The target is a ferritin family protein from Pseudomonadota.

Target sequence: MIDQIGLFLRCAAMLEADAATGYDRLAEQMREAGNPEVAELFTRFGEFSRLHLAEVHKIQQRELGQVFDETVDDLTWPEEHSPENPLAHARLDGITPRGAIETALETERRACDFYSAVAGQTRSEHVQELAQEFAEEEGEHVEHLQRWLRKLDKSE

Starting binder sequence: QSNEGKTSKQILEDLFEKHSKEFESTPMVLDQIIVAAAAFAADAFLTVFSLGQESEDGKGDMTPEELAALAMKLAYEFKKLEEKKAAELAAQ

This is the structural model for those sequences.
Amino acid sequence: MIDQIGLFLRCAAMLEADAATGYDRLAEQMREAGNPEVAELFTRFGEFSRLHLAEVHKIQQRELGQVFDETVDDLTWPEEHSPENPLAHARLDGITPRGAIETALETERRACDFYSAVAGQTRSEHVQELAQEFAEEEGEHVEHLQRWLRKLDKSE
Amino acid sequence: QSNEGKTSKQILEDLFEKHSKEFESTPMVLDQIIVAAAAFAADAFLTVFSLGQESEDGKGDMTPEELAALAMKLAYEFKKLEEKKAAELAAQ
Repeated sequence: MIDQIGLFLRCAAMLEADAATGYDRLAEQMREAGNPEVAELFTRFGEFSRLHLAEVHKIQQRELGQVFDETVDDLTWPEEHSPENPLAHARLDGITPRGAIETALETERRACDFYSAVAGQTRSEHVQELAQEFAEEEGEHVEHLQRWLRKLDKSE
Repeated sequence: QSNEGKTSKQILEDLFEKHSKEFESTPMVLDQIIVAAAAFAADAFLTVFSLGQESEDGKGDMTPEELAALAMKLAYEFKKLEEKKAAELAAQ
């Protein structure tokens, strides 16, 4: 029981931390490309991911007696992620608003699938309720991004 | 089915190999490269959760902590592969 919820919470924390970082990068790219409306969309999605992460950390503290901050591990391996590597930054310069929204949509869909799969296979009622709640939130994000794609198709 | 007789480490490493071979063999534009790491991470974490449930049944060969650490290491290694490919494409 405790091992199931501990493992779920650690996986969820990594997914949400990675999503928050990815959305911040997409927002920066859209800002630099002169698309502040899409940049604000991704800023809000980054905030949603951080709120999920904070909820996960609160549950870790309550259920496990400690927080597992998965984002700290990313900070200990900076060699090829150094700010001094301009090619890593240039990797995103060519991304279009449509490409960025499709990237976000794929990421949200995979998170939704992950949480839905956990909710369907866990024996823990507590994990099931958490995973189902997170899956529903990711599903709303998927629908939100799909509406943006339809909006782009109509205005183009 | 294809996981019969494999250790948990083998299962996760085979998943990494499958994703990295597809990634290396697929022509991609830059935004698709970003998605590939997220795809591997999601598959790895679902696999880790399933293996962790088997560990609670007394059938697993790795603790949840060991499973999470291995999955995080492999996810980090996949991000390095993506950054390398993106840098090579941008230089061409």

All structures and binding effects described here are computational predictions, not experimental measurements.

The first candidate makes the change A68L in helix 3 of the starting binder, where alanine only grazes target L7 and R10. Predicted affinity rises sharply. Leucine rests against both residues and reaches target M14, probably filling space that alanine leaves empty. This candidate becomes the template, the best design so far, on which further changes are made.

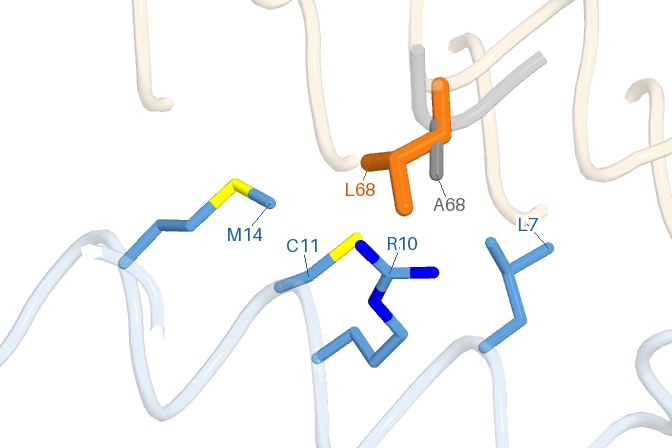
Binder change A68L, with the old side chain in gray, the new one in orange, and target L7, R10, C11 and M14 in blue. The close-ups each come from a single predicted structure, whose polar contacts are dashed; some don't hold up in repeat predictions, and the text doesn't count them.

E65N+L68W replaces that leucine along with binder E65, which touches target I2 and forms a salt bridge with target R10. The result is a poorer predicted binder. Tryptophan extends to target C11 and E70, while asparagine only brushes R10. The lost charge pair, the bulky ring or both may be responsible.

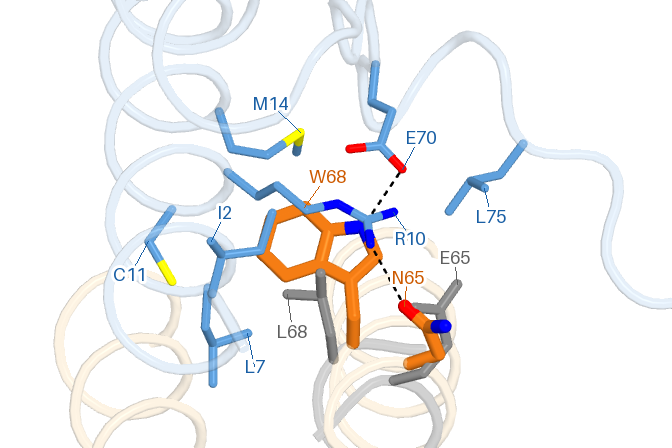
E65N+L68W near target I2, L7, R10, C11, M14 and E70.

D31G+D57G removes two aspartates from binder helix 2. D31 lies against target G99, near the like charge of target E102, and D57 forms a salt bridge with target R123. Predicted affinity falls steeply. No reliable binding arrangement emerges, so contacts cannot explain the result, although glycine cannot keep the salt bridge and tends to loosen helices.

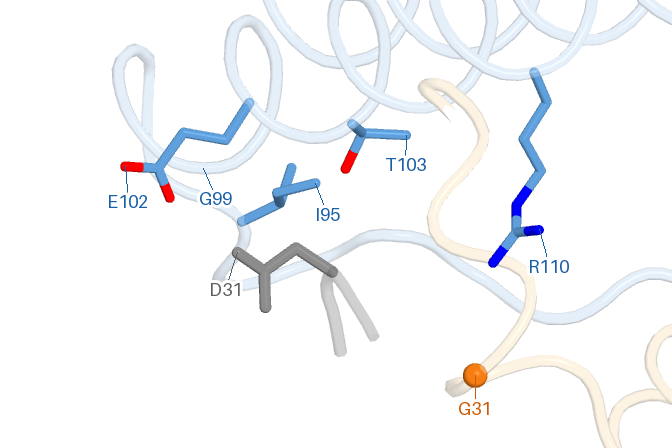
D31G, overlaid on the template's pose, near target G99, E102 and T103.

In A39K+L68Q, the outgoing alanine touches target R110, and the leucine touches target L7, R10 and M14. The pair is predicted to weaken binding greatly. Glutamine hydrogen-bonds to target R10 and E70 but leaves L7, while lysine sits against the similarly charged R110. Either lost nonpolar contact or repulsion could account for the cost.

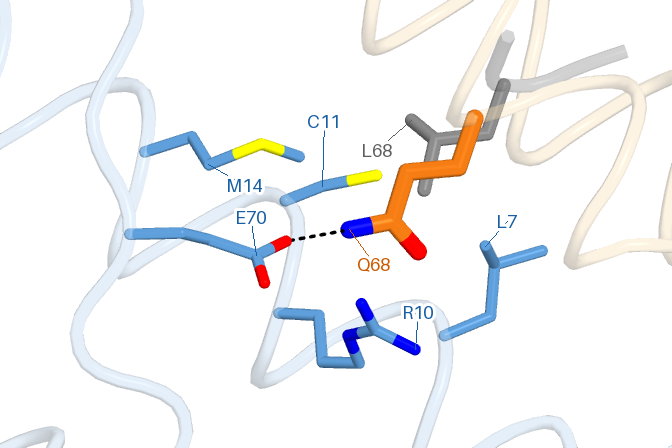
L68Q beside target L7, R10, M14 and E70.

M72Q+E83V alters binder helix 3, where M72 contacts target M14 and E83 skims target A88 and A90. Predicted affinity is about the same, and the template stands. Glutamine still meets M14, and valine reaches target L75, W77 and P78 as the binder shifts. These new contacts bring no apparent net benefit.

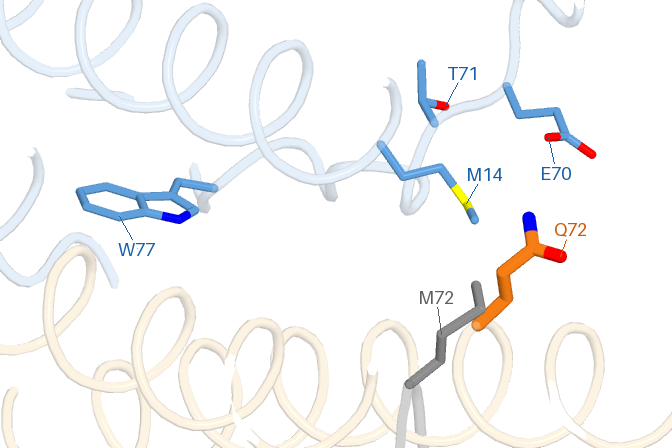
M72Q with target M14, E70, T71 and W77.

A42K replaces a binder alanine in light contact with target L15 and F114. Predicted affinity falls. Lysine lies against target R110, and binder L30 and I34 lose touch with target I95 and T103, respectively. A long, positive side chain beside arginine may disturb the seating of helix 2.

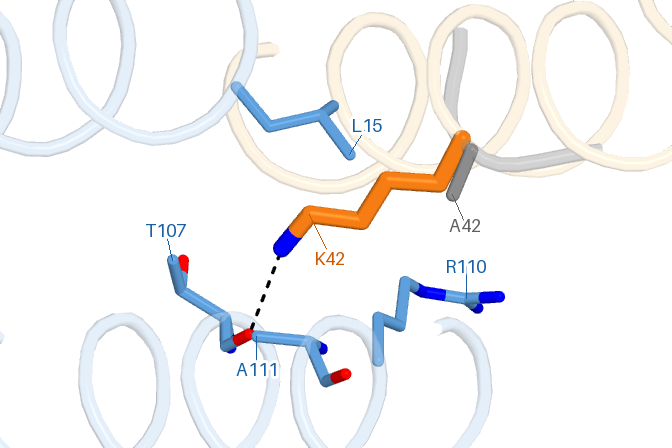
A42K among target L15, T107, R110 and A111.

Q53H exchanges a binder glutamine that touches target Q4 and R123 and hydrogen-bonds to the backbone of target Q121 and R123. This candidate is a much poorer predicted binder. Histidine contacts Q4 and Q121 without those backbone bonds, suggesting that its ring cannot place polar atoms where glutamine does.

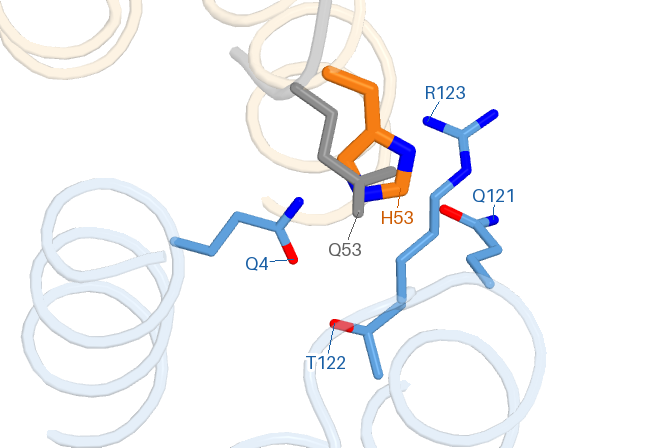
Q53H beside target Q4, Q121, T122 and R123.

D31Q acts on the binder aspartate next to target G99 and E102. The change is predicted to weaken binding substantially. The complex cannot be placed with confidence, leaving no contacts to explain why. Removing a nearby like charge does not guarantee a gain.

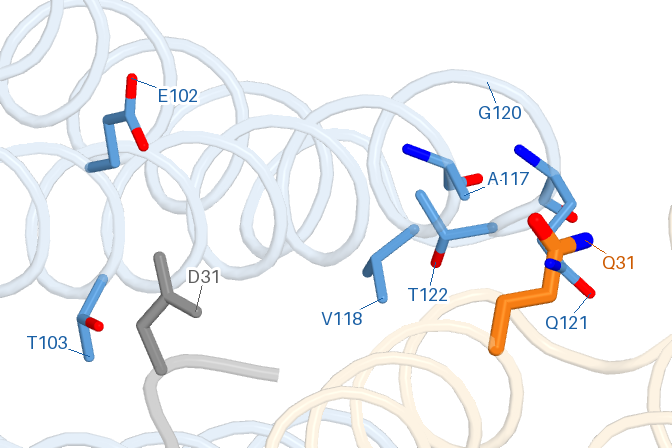
D31Q, overlaid on the template's pose, with target residues including E102, T103 and Q121.

V48L lengthens a binder side chain that rests on target L7. Predicted affinity falls sharply. Leucine adds target C11, but binder L68 loses target M14 and binder E56 loses a hydrogen bond to target Q4. The site seems too tight to accept extra bulk without displacing its neighbors.

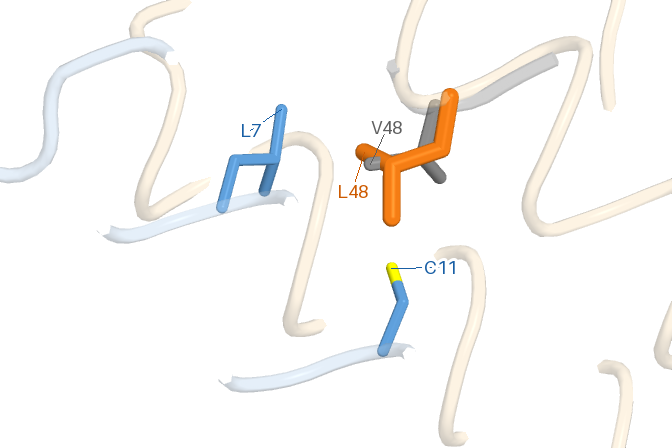
V48L against target L7 and C11.

V48W+M72L replaces the same valine and the binder methionine that meets target M14. The candidate is a far poorer predicted binder, with no trustworthy placement on the target. Crowding at position 48 would agree with V48L, though the part played by M72L cannot be separated.

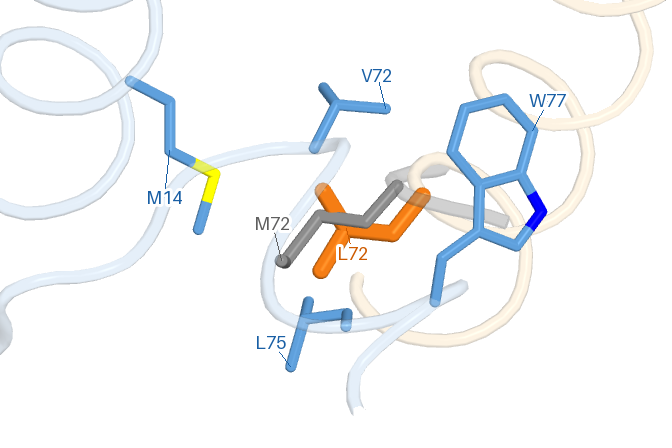
M72L near target M14, V72, L75 and W77.

F49T replaces a binder ring nestled among target L7, F8, V118, Q121, T122 and V127. Predicted affinity falls by a wide margin. The binder shifts, and threonine makes only glancing contacts, including with target V118 and Q121. It is probably too small and polar to fill this largely hydrophobic pocket.

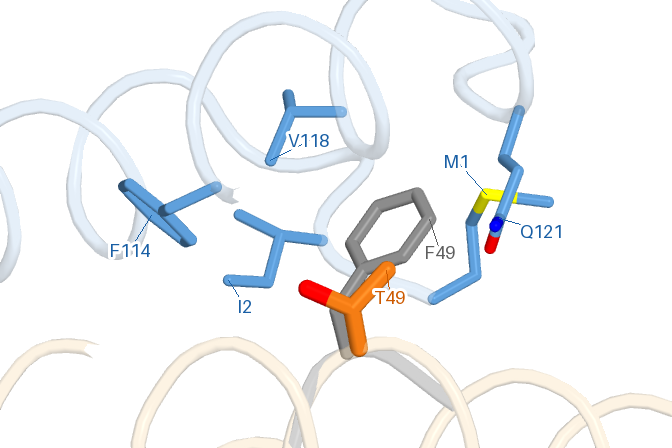
F49T, with the old binder overlaid on the new pose, near target M1, I2, F114, V118 and Q121.

In F45L+Y76K, the original phenylalanine contacts target C11, M14, L15 and F114, and the tyrosine contacts target W77 and H81. Predicted binding is essentially unchanged, so the template stays. Leucine keeps the same partners despite a shift in pose, while lysine finds no lasting contact. Position 45 apparently does not require an aromatic ring.

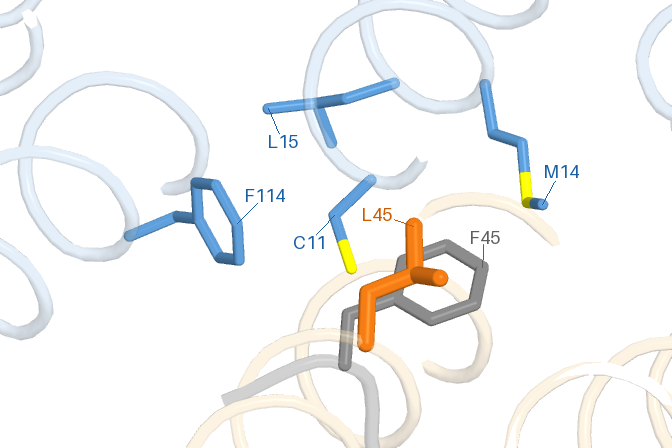
F45L among target C11, M14, L15 and F114.

Q53Y+E83W replaces the binder glutamine bonded to the backbone of target Q121 and R123, and the glutamate that skims target A88 and A90. The pair is predicted to weaken binding. Tyrosine keeps those bonds and adds others to target T122, and tryptophan meets target L87. However, binder F45 loses target F114 and binder E56 loses contacts with target Q4, which may outweigh the local gains.

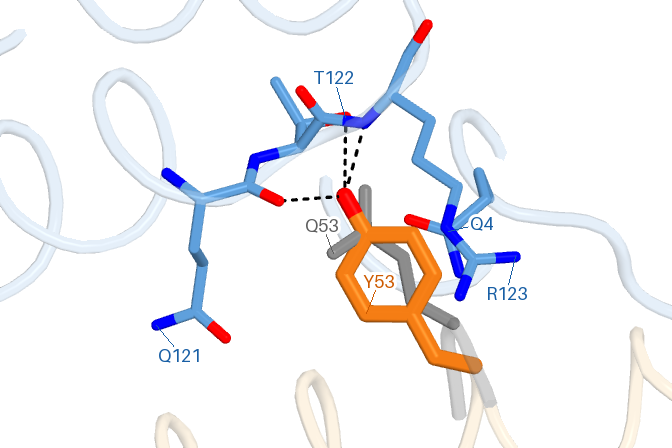
Q53Y beside target Q4, Q121, T122 and R123.

A38L+L68G changes a binder alanine that grazes target D18 and R110, and the leucine lying on target L7, R10 and M14. Predicted affinity falls steeply. The binder shifts, its new L38 meets target D18 and T107, and G68 holds no stable contact. Emptying position 68 is a plausible cause, given A68L, but A38L may contribute.

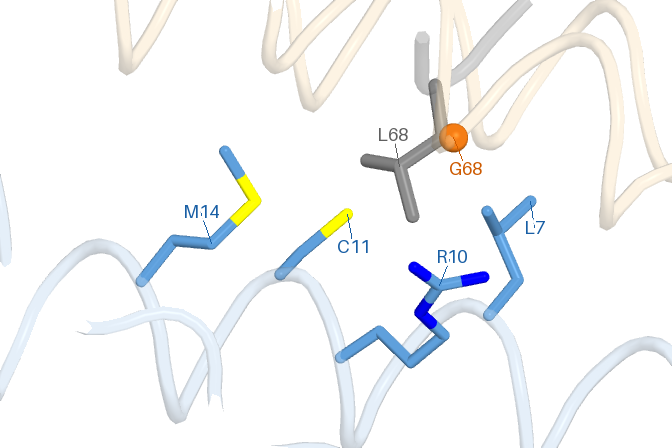
L68G near target L7, R10, C11 and M14.

F45L+A75M replaces the binder phenylalanine against target C11, M14, L15 and F114, and an alanine with no consistent target partner. This candidate is a better predicted binder and becomes the template. Leucine preserves the ring's contacts, methionine reaches target V72, and a shift lets binder D31 hydrogen-bond to target T103, away from E102. The added reach may help, although neither change is tested alone.

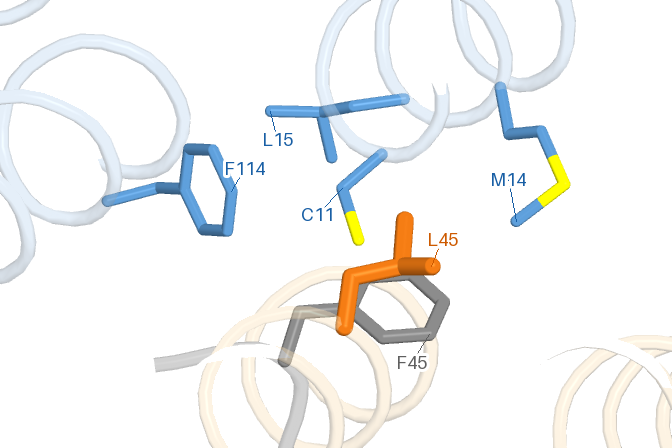
F45L with target C11, M14, L15 and F114.

L46W+Q53N alters binder L46, which lies on target F114 and A117, and binder Q53, still bonded to the backbone of target Q121 and R123. Predicted affinity falls. Tryptophan adds target V118 and Q121, but the pose shifts, binder L45 loses target F114, and asparagine retains only target Q4. The shorter amide may not reach the backbone, and the large ring may crowd its neighbor.

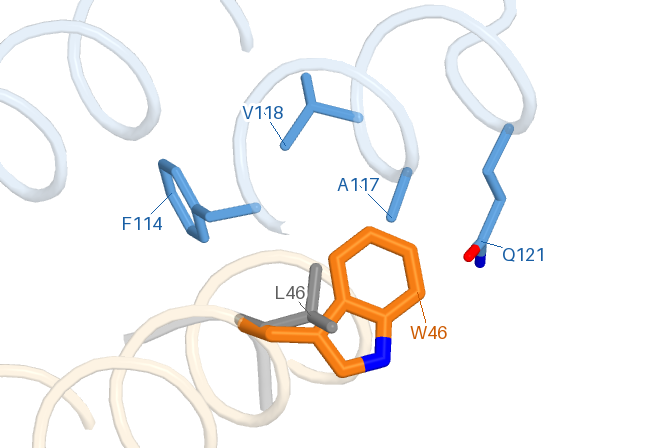
L46W against target F114, A117, V118 and Q121.

D31G+Y76K replaces the binder aspartate now bonded to target T103 and the tyrosine that now just brushes target V72. The pair is predicted to strengthen binding, and both changes are kept. Glycine scarcely meets T103, while lysine lies along target V72 and D73, where its charge may suit the aspartate. Each change appeared earlier in a pair that brought no gain, so their effects probably depend on the accompanying changes and the pose.

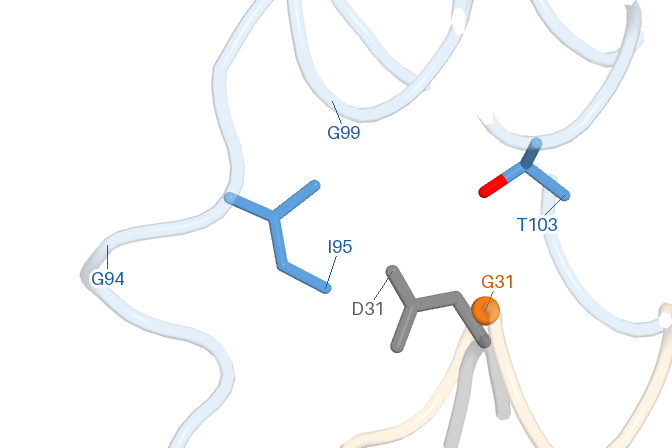
D31G near target G94, I95, G99 and T103.

The best design overall is therefore D31G+F45L+A68L+A75M+Y76K, a far better predicted binder than the start.

Final binder sequence: QSNEGKTSKQILEDLFEKHSKEFESTPMVLGQIIVAAAAFAADALLTVFSLGQESEDGKGDMTPEELLALAMKLMKEFKKLEEKKAAELAAQ

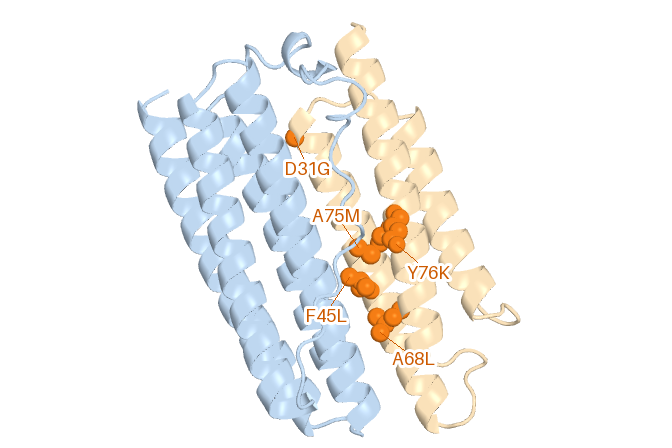
The final complex, with the target in pale blue, the binder in pale orange, and side chains that differ from the start as orange spheres.

For this target, the predictions favor a closely fitted hydrophobic center. On binder helix 2, that means F49 in the pocket around target F8, V118 and V127, a compact valine at 48, leucine or phenylalanine at 45, and leucine at 46. On helix 3, they favor leucine at 68 against target L7 and R10, the only change shown to help on its own.

Around this center, the favored design keeps binder Q53 bonded to the backbone of target Q121 and R123, with salt bridges from binder D57 to target R123 and from binder E65 to target R10. Binder M75 and K76 extend the interface to the target loop at V72 and D73. Support for the salt bridges, this extension and binder G31 comes only from paired changes.

The predictions disfavor extra bulk at binder position 48, a small polar residue at 49, replacing the glutamine at 53, introducing glutamine at 31, and placing lysine beside target R110. Larger side chains often gain local contacts while costing others, so each is best judged by its predicted effect on the whole interface.